Side chains at the interface of a minibinder and a bacterial reductase

The target is a bacterial NADPH-dependent 7-cyano-7-deazaguanine reductase: MPTQPSRDLQTFPNPKPGRPFEIAMECPEFTCVCPMTGQPDFATIRLRYVPAERCVELKSLKLYLWSFRDEGTFHEAVTNRICDDLVAALAPRWIEVVGDFAVRGGIHTVVTARHGERPAGV

The starting design is a minibinder of 92 residues: RSWIEELGELLEKYGKENEDAKFLYRIHKWLYKAAKKAGGDDVPPSVFSKWEVKIILRVFERVEFFIEDPRDRRLYRRLKRRFRRRFAPVLR

Structure prediction before any mutation:
Amino acid sequence: MPTQPSRDLQTFPNPKPGRPFEIAMECPEFTCVCPMTGQPDFATIRLRYVPAERCVELKSLKLYLWSFRDEGTFHEAVTNRICDDLVAALAPRWIEVVGDFAVRGGIHTVVTARHGERPAGV
Amino acid sequence: RSWIEELGELLEKYGKENEDAKFLYRIHKWLYKAAKKAGGDDVPPSVFSKWEVKIILRVFERVEFFIEDPRDRRLYRRLKRRFRRRFAPVLR
Repeated sequence: MPTQPSRDLQTFPNPKPGRPFEIAMECPEFTCVCPMTGQPDFATIRLRYVPAERCVELKSLKLYLWSFRDEGTFHEAVTNRICDDLVAALAPRWIEVVGDFAVRGGIHTVVTARHGERPAGV
Repeated sequence: RSWIEELGELLEKYGKENEDAKFLYRIHKWLYKAAKKAGGDDVPPSVFSKWEVKIILRVFERVEFFIEDPRDRRLYRRLKRRFRRRFAPVLR
């Protein structure tokens, strides 16, 4: 069956649990819908995290982000929801989710959501 | 019939089976509303930024591979060119 969007984030065991390391991902084709106007909202989602026991599986992350394509949501809400959902799935030592939204109405909005404490030396 | 309406009609056939086609169908709906608010059948190129236009064009390229019917594919390519021409000023 063809792959469909899903909010189900799949994970796999951290291959190096004894040494902290950072994973950085850039997702430049993120889109959702302005709830007030129906206008498409475009963003680059930048994810950085230090895994604890689990890492996010890349294809499931792609499909998770695709699941917002038809959702009416504010920039602040969707960025924080992505962060919360990743925290629930990964329980990372630290995570940062940045929603870097395209200019709309003359305003460039960047939303940063964080959880946890970044380990020293990462 | 505007190129925006033709795009929507074509994409409606494919949007149930292809998430990128569904996205382009939504883009067409927004473009249609924007054109009507402007009192016409087209939109100013500035409704999307350069970055947004590039993303939409990449999606146009992916959907093309999904369209197998020769008549639909010819119409789709024409509509993709029309979109590109409309937004060329934003691309430089």

The site on the target includes strand residues T31, V33, P40 and F42, helix residues W66 and R69, and loop residues such as P5, E29 and D70. All structures and binding effects here are computed predictions, not experimental findings. Each step makes one or more replacements in the current lead, the best design so far, which at first is the starting design.

Q: If D20→P and F48→I were the only differences from the starting design, would predicted binding remain the same?

A: No, it would decrease. Neither design can be placed reliably on the target, so contacts offer no explanation. Proline may disturb the binder's second helix, but its effect cannot be separated from the loop change at position 48.

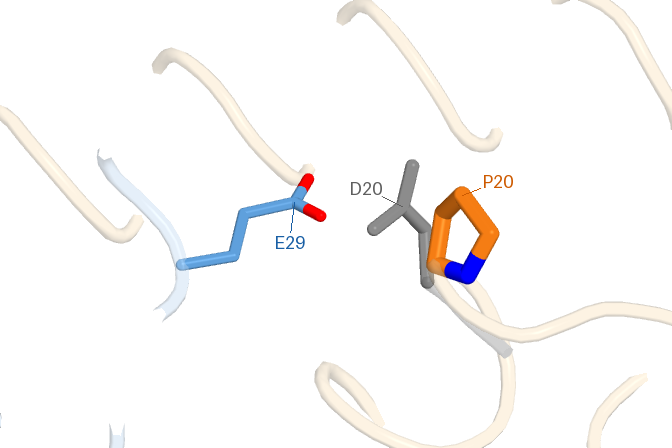
D20→P near target E29, with the old binder laid onto the new pose, the old side chain gray, the new one orange and the target's residues blue. Only one of the repeated predictions is pictured each time, with dashes for its possible hydrogen bonds; the text counts only contacts that most of the models share.

Q: Does K22→R weaken the modelled interaction?

A: No, it is essentially unaffected. The arginine, on the second helix, forms a salt bridge with target D70. The charges suit each other, but the variant ranks about level with the start, which remains the lead.

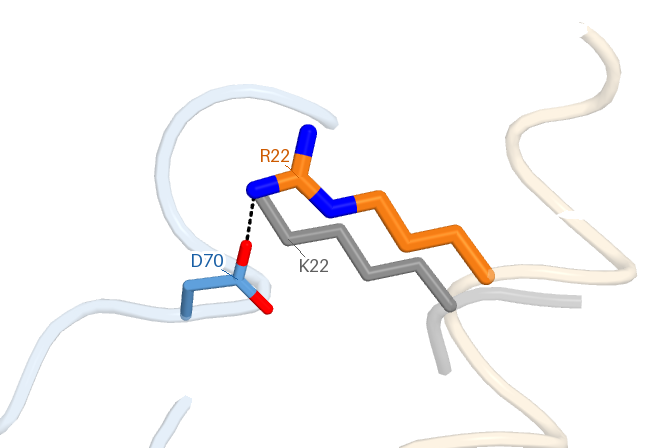
K22→R beside target D70.

Q: Is predicted binding worse or better with E19→V and W51→E?

A: Worse. The binder's second helix loses a charge, and its third trades a large aromatic ring for an acid. The binder's placement is uncertain before and after, so the cause is unclear. The pair is dropped.

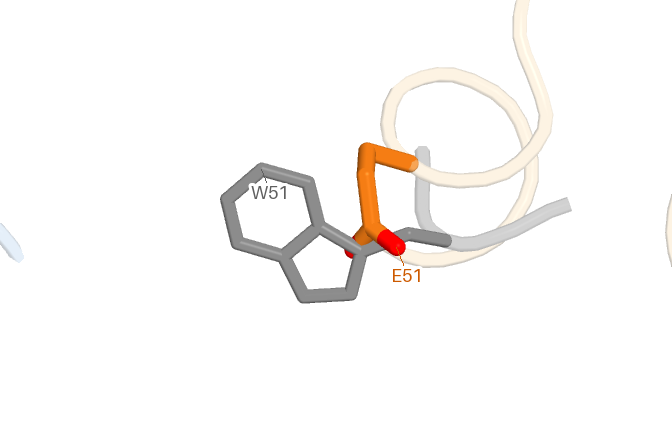
W51→E, with the old binder laid onto the new pose and no target residue near enough to draw.

Q: Is A34→E expected to leave the target more firmly bound?

A: Yes, more firmly, and this variant becomes the current lead. The binder now takes a defined position, although E34, on the second helix, makes no lasting contact with the target. The benefit may be indirect, perhaps through pairing with nearby binder lysines that steadies the helix.

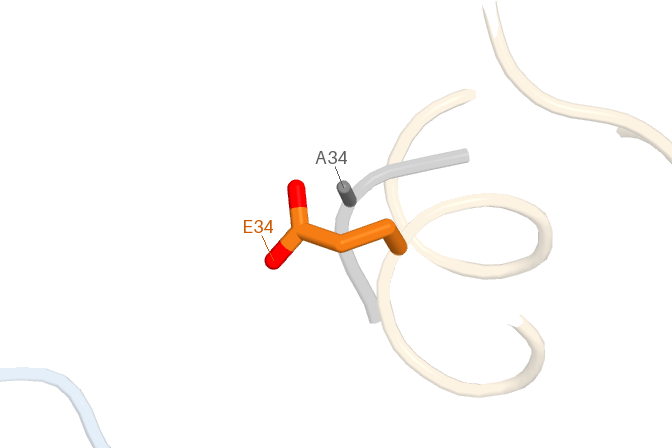
A34→E, with no target residue near enough to draw.

Q: Is predicted binding impaired by R26→K?

A: Yes, impaired. Binder R26, on the second helix, rests against target D70 and forms a salt bridge with it. Lysine keeps the charge, yet the binder's placement becomes uncertain. Charge alone seems insufficient in this sequence, and the lead keeps arginine.

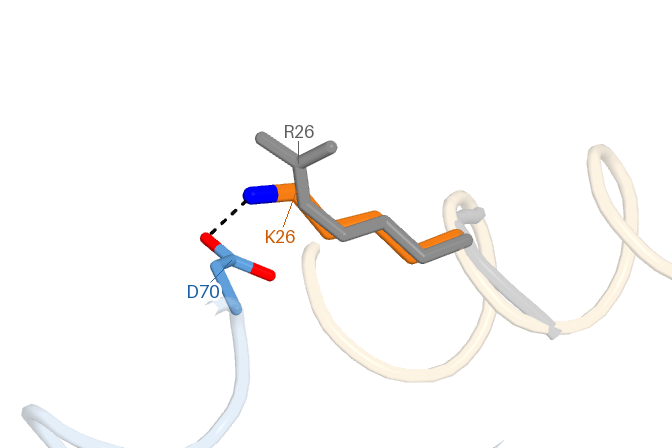
R26→K beside target D70.

Q: If W51→Y and I55→Y were the only changes to the current lead, would modelled binding stay the same?

A: No, it would fall. On the third helix, W51 lies against target F42, A43 and A102, and I55 against target E29 and F42. Y51 keeps F42 and hydrogen-bonds to the backbone of target P28, while Y55 keeps its neighbours and bonds to the backbone of E29. Added hydrogen bonds need not improve a design, since polar groups give up water to form them. Which tyrosine is costly remains unresolved.

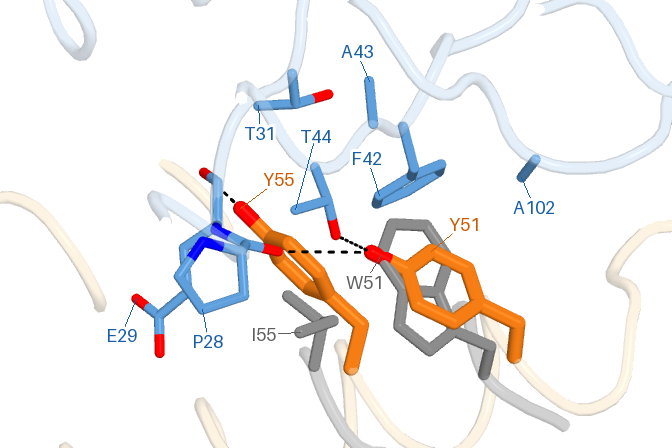
W51→Y and I55→Y among target P28, E29, F42, A43 and A102.

Q: Does V59→I weaken the predicted interaction?

A: No, it tightens. V59, on the third helix, has no persistent partner on the target, whereas isoleucine just grazes target E29 and R69. The extra carbon plausibly fills a little space at the edge of the interface. V59→I joins A34→E in the current lead.

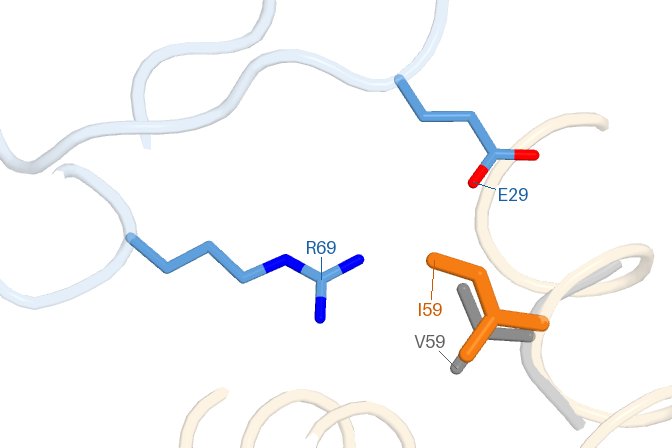
V59→I near target E29 and R69.

Q: Is computed binding worse or better with F23→M?

A: Much worse. Binder F23, on the second helix, sits against target T31, F42 and R69. Methionine reaches the same residues, but binder I27 loses its contact with target P40. A flat, rigid ring may support this region in a way that a flexible chain cannot.

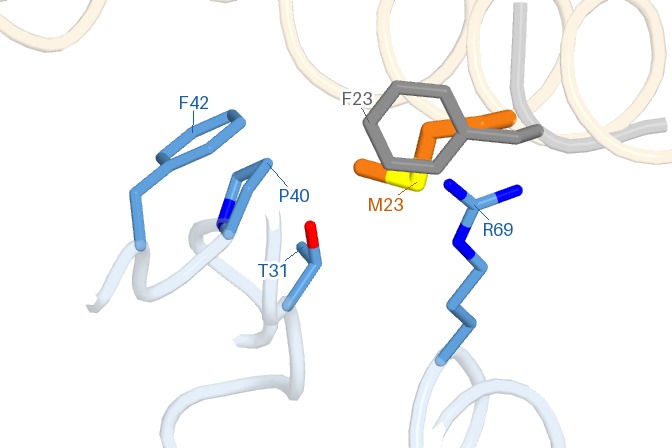
F23→M among target T31, P40, F42 and R69.

Q: Does W51→E alone leave the target more firmly bound in the prediction?

A: No, about as firmly, and the lead is unchanged. The tryptophan's contacts with target F42, A43 and A102 disappear, and glutamate makes no stable ones of its own. A large side chain can evidently touch the target while adding little overall.

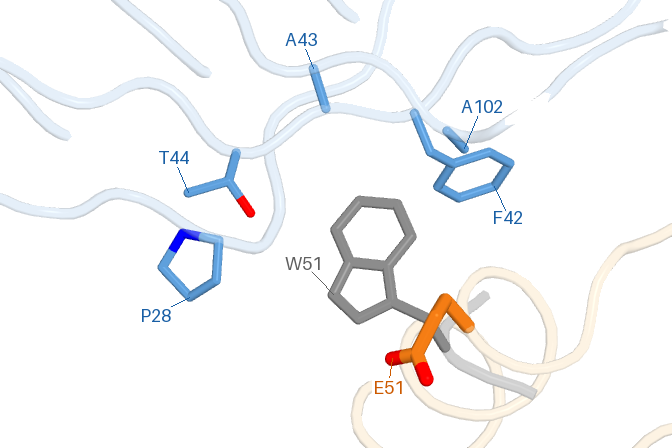
W51→E near target F42, A43 and A102.

Q: Is modelled binding impaired by W30→Q?

A: Yes, severely. Binder W30, on the second helix, covers target Q39 and P40, and with glutamine the binder can no longer be placed reliably. The proline ring offers a nonpolar surface, which a polar amide probably matches poorly.

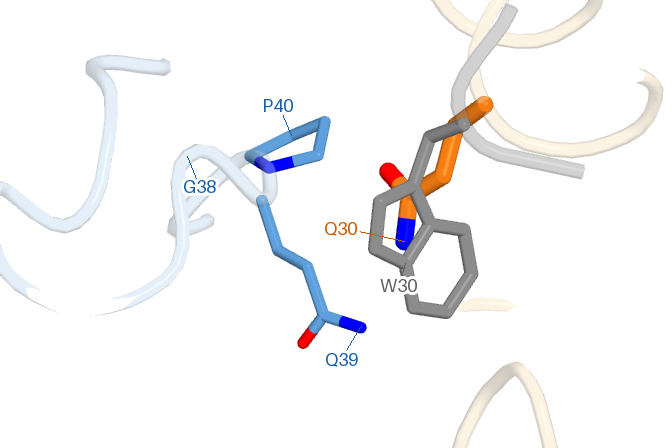
W30→Q beside target G38, Q39 and P40.

Q: With I27→L and W51→L as the only differences, would predicted binding remain the same?

A: No, it would decrease. I27, on the second helix, presses against target P40, which L27 only brushes. L51 gives up the tryptophan's contacts with target F42, A43 and A102. Since losing those was tolerated with glutamate, suspicion falls on position 27, though this step does not isolate it.

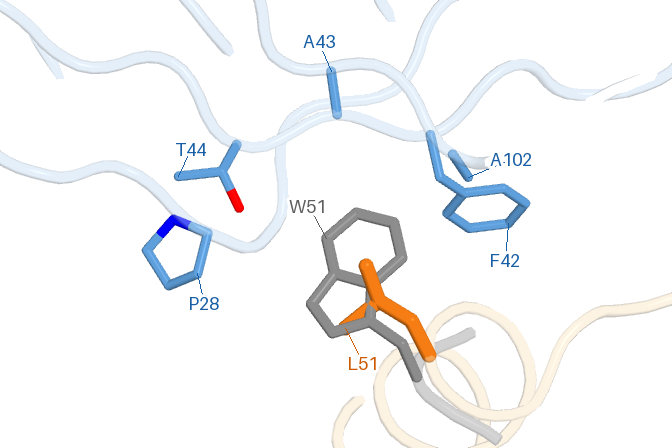
W51→L near target F42, A43 and A102.

Q: Does E52→R weaken the computed interaction?

A: Yes, greatly. Binder E52, on the third helix, lies against target F42 and A102, and with arginine the complex has no dependable arrangement. Target R104 is nearby, so repulsion between positive charges is a plausible cause, as is the added bulk.

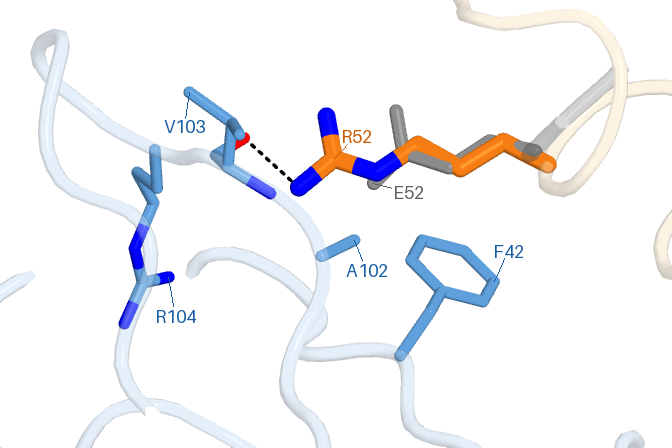
E52→R near target F42, A102, V103 and R104.

Q: Is predicted binding worse or better with F23→H?

A: Neither; it is about unchanged, and the lead keeps phenylalanine. Histidine stays against target T31 and R69 and adds a hydrogen bond to T31. It leaves target F42, which binder I27 now touches, while binder K22 loses its salt bridge to target D70. Set beside the methionine result, this suggests that a flat ring matters more here than hydrophobicity alone.

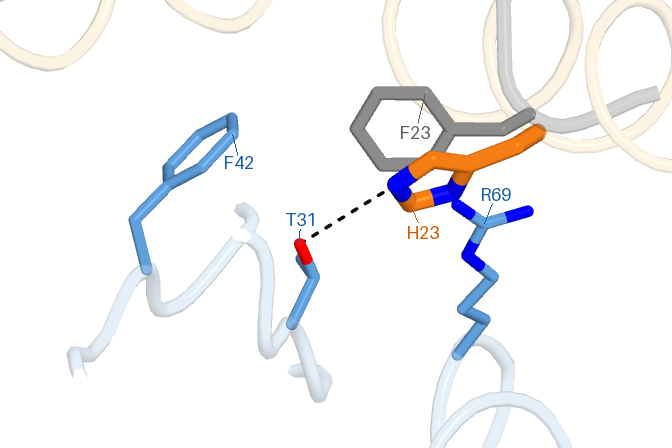
F23→H among target T31, F42 and R69.

Q: Are E19→V and R26→K together expected to hold the target more firmly than the current lead does?

A: Yes, far more firmly, and both are carried forward. Binder E19 touches target P5 and W66 and has a backbone hydrogen bond to target R69. Valine instead nestles against P5, W66 and R69, a sensible setting for a nonpolar group. K26 keeps the salt bridge to target D70 and adds a hydrogen bond to its backbone, while contact with target V33 passes from position 26 to binder F23.

Elsewhere, binder D20 gains a hydrogen bond to target W66, binder K22 trades its D70 salt bridge for simple packing, and binder E52 leaves target A102. Each replacement appeared earlier in a losing variant, lysine alone and valine with W51→E. Their value may therefore depend on the surrounding sequence, and neither can take sole credit.

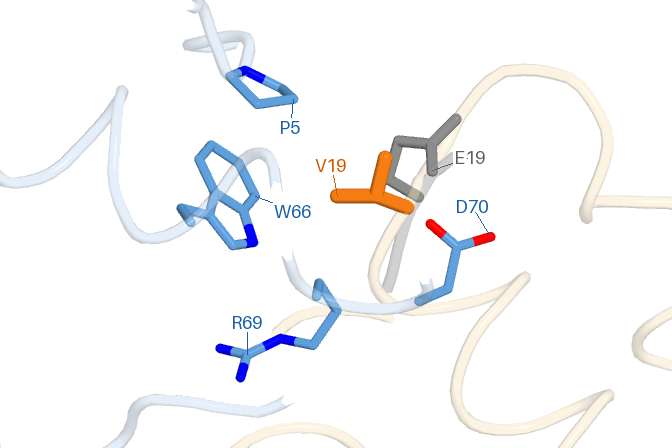
E19→V among target P5, W66, R69 and D70, with the old binder laid onto the new pose.

Q: Is predicted binding impaired by V19→I and E52→Q?

A: Yes, badly. I19 keeps target P5 and R69 but touches S67 in place of W66. Q52 still meets target F42, while binder F48 loses F42 and binder F66 loses target P2. The larger residue at 19 may shift the binder, or the charge at 52 may be missed.

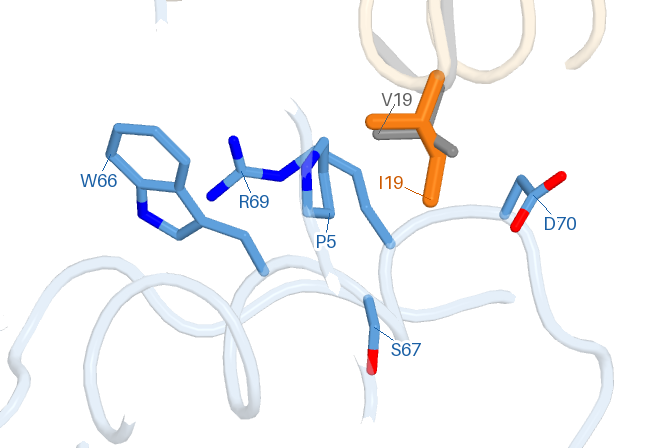
V19→I among target P5, W66, S67 and R69.

Q: If G15→A and K26→L were the only differences from the current lead, would modelled binding hold steady?

A: No, it would drop sharply. Leucine still touches target D70 but can form neither the salt bridge nor the hydrogen bond of lysine. Binder D20 parts from target W66, and binder F23 from target V33. New salt bridges, from binder K22 to target D70 and binder E52 to target R104, do not compensate. Position 15 has no regular target contact either way, although replacing a loop glycine could also strain the binder.

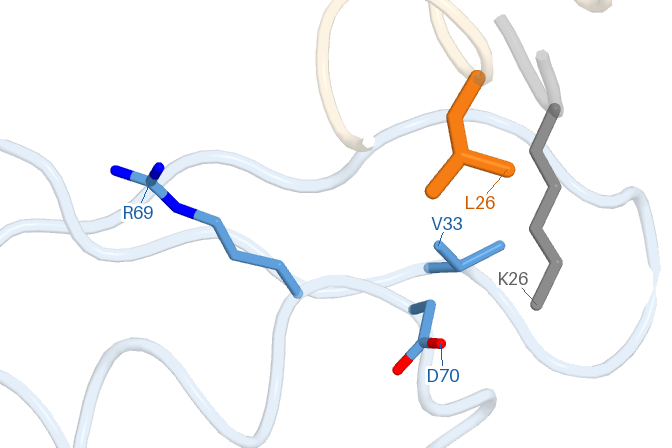
K26→L near target V33, R69 and D70.

Q: Does W30→L weaken the predicted interaction?

A: No, it is essentially unaffected, and the lead keeps tryptophan. W30 spans target G38, Q39 and P40, while leucine retains only P40. Neighbouring contacts rearrange: binder F23 gains a backbone hydrogen bond with target D70 as K26 loses its own, binder K26 and I27 reach target V33 and F42 respectively, and binder F48 leaves P40. Given the glutamine result, nonpolar cover for P40 seems to be what matters.

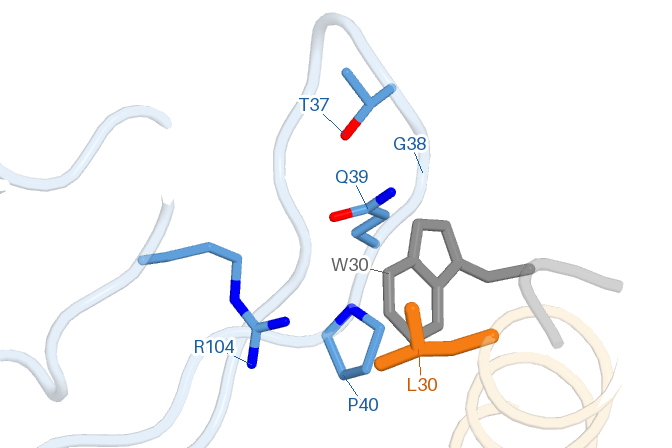
W30→L beside target G38, Q39 and P40.

Q: Is computed binding worse or better with I55→L?

A: Far worse. Both side chains lie against target E29 and F42, so the local contacts do not explain it. Farther away, binder D20 loses its packing and hydrogen bond with target W66, while binder K22 regains a salt bridge to target D70. Moving the side chain's branch point may alter how the whole binder sits.

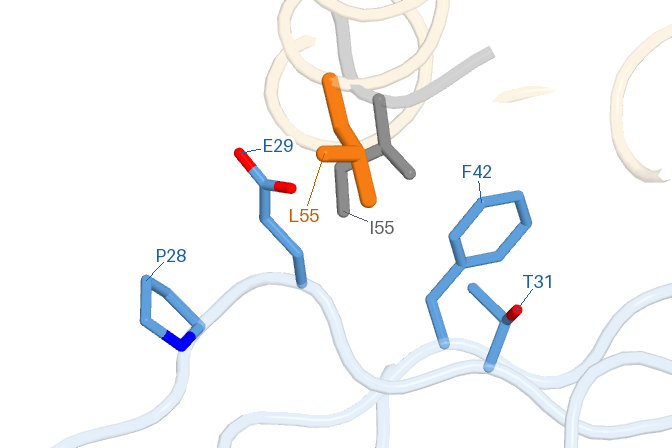
I55→L among target P28, E29, T31 and F42.

The best design overall comes from step 14 and carries E19→V, R26→K, A34→E and V59→I. It ranks far above the start, and its interface is predicted with confidence.

Its sequence is: RSWIEELGELLEKYGKENVDAKFLYKIHKWLYKEAKKAGGDDVPPSVFSKWEVKIILRIFERVEFFIEDPRDRRLYRRLKRRFRRRFAPVLR

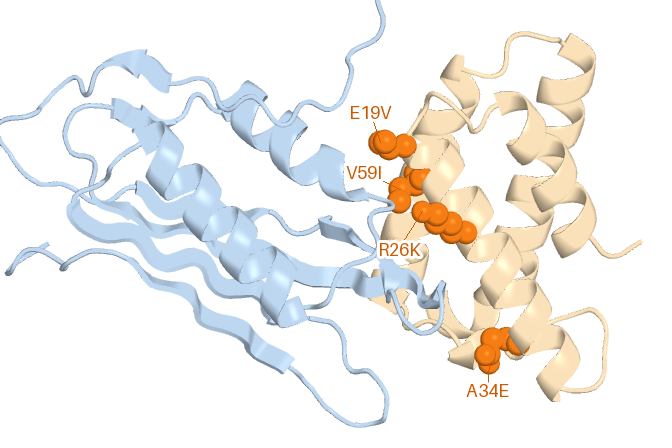
The whole final complex, with the target pale blue, the binder pale orange and the side chains that differ from the start as orange spheres.

The predictions favor a binder whose second and third helices cover target P40 and F42 with well-fitted side chains. That means a flat ring at binder position 23, a nonpolar residue such as tryptophan or leucine at 30, and isoleucine at 55 and probably at 27. Isoleucine is also preferred to valine at 59, near target R69, while position 51 can do without its tryptophan.

Around that core, they favor valine at 19, against target P5 and W66, combined with lysine at 26, facing target D70. A hydrogen bond from binder D20 to target W66 accompanies the best arrangement. Glutamate suits position 52 and, away from the interface, position 34.

The predictions argue against methionine at 23, glutamine at 30, arginine at 52 and leucine at 55. Against this target, a replacement that looks conservative can be costly, and an extra hydrogen bond or salt bridge is no assurance of stronger predicted binding.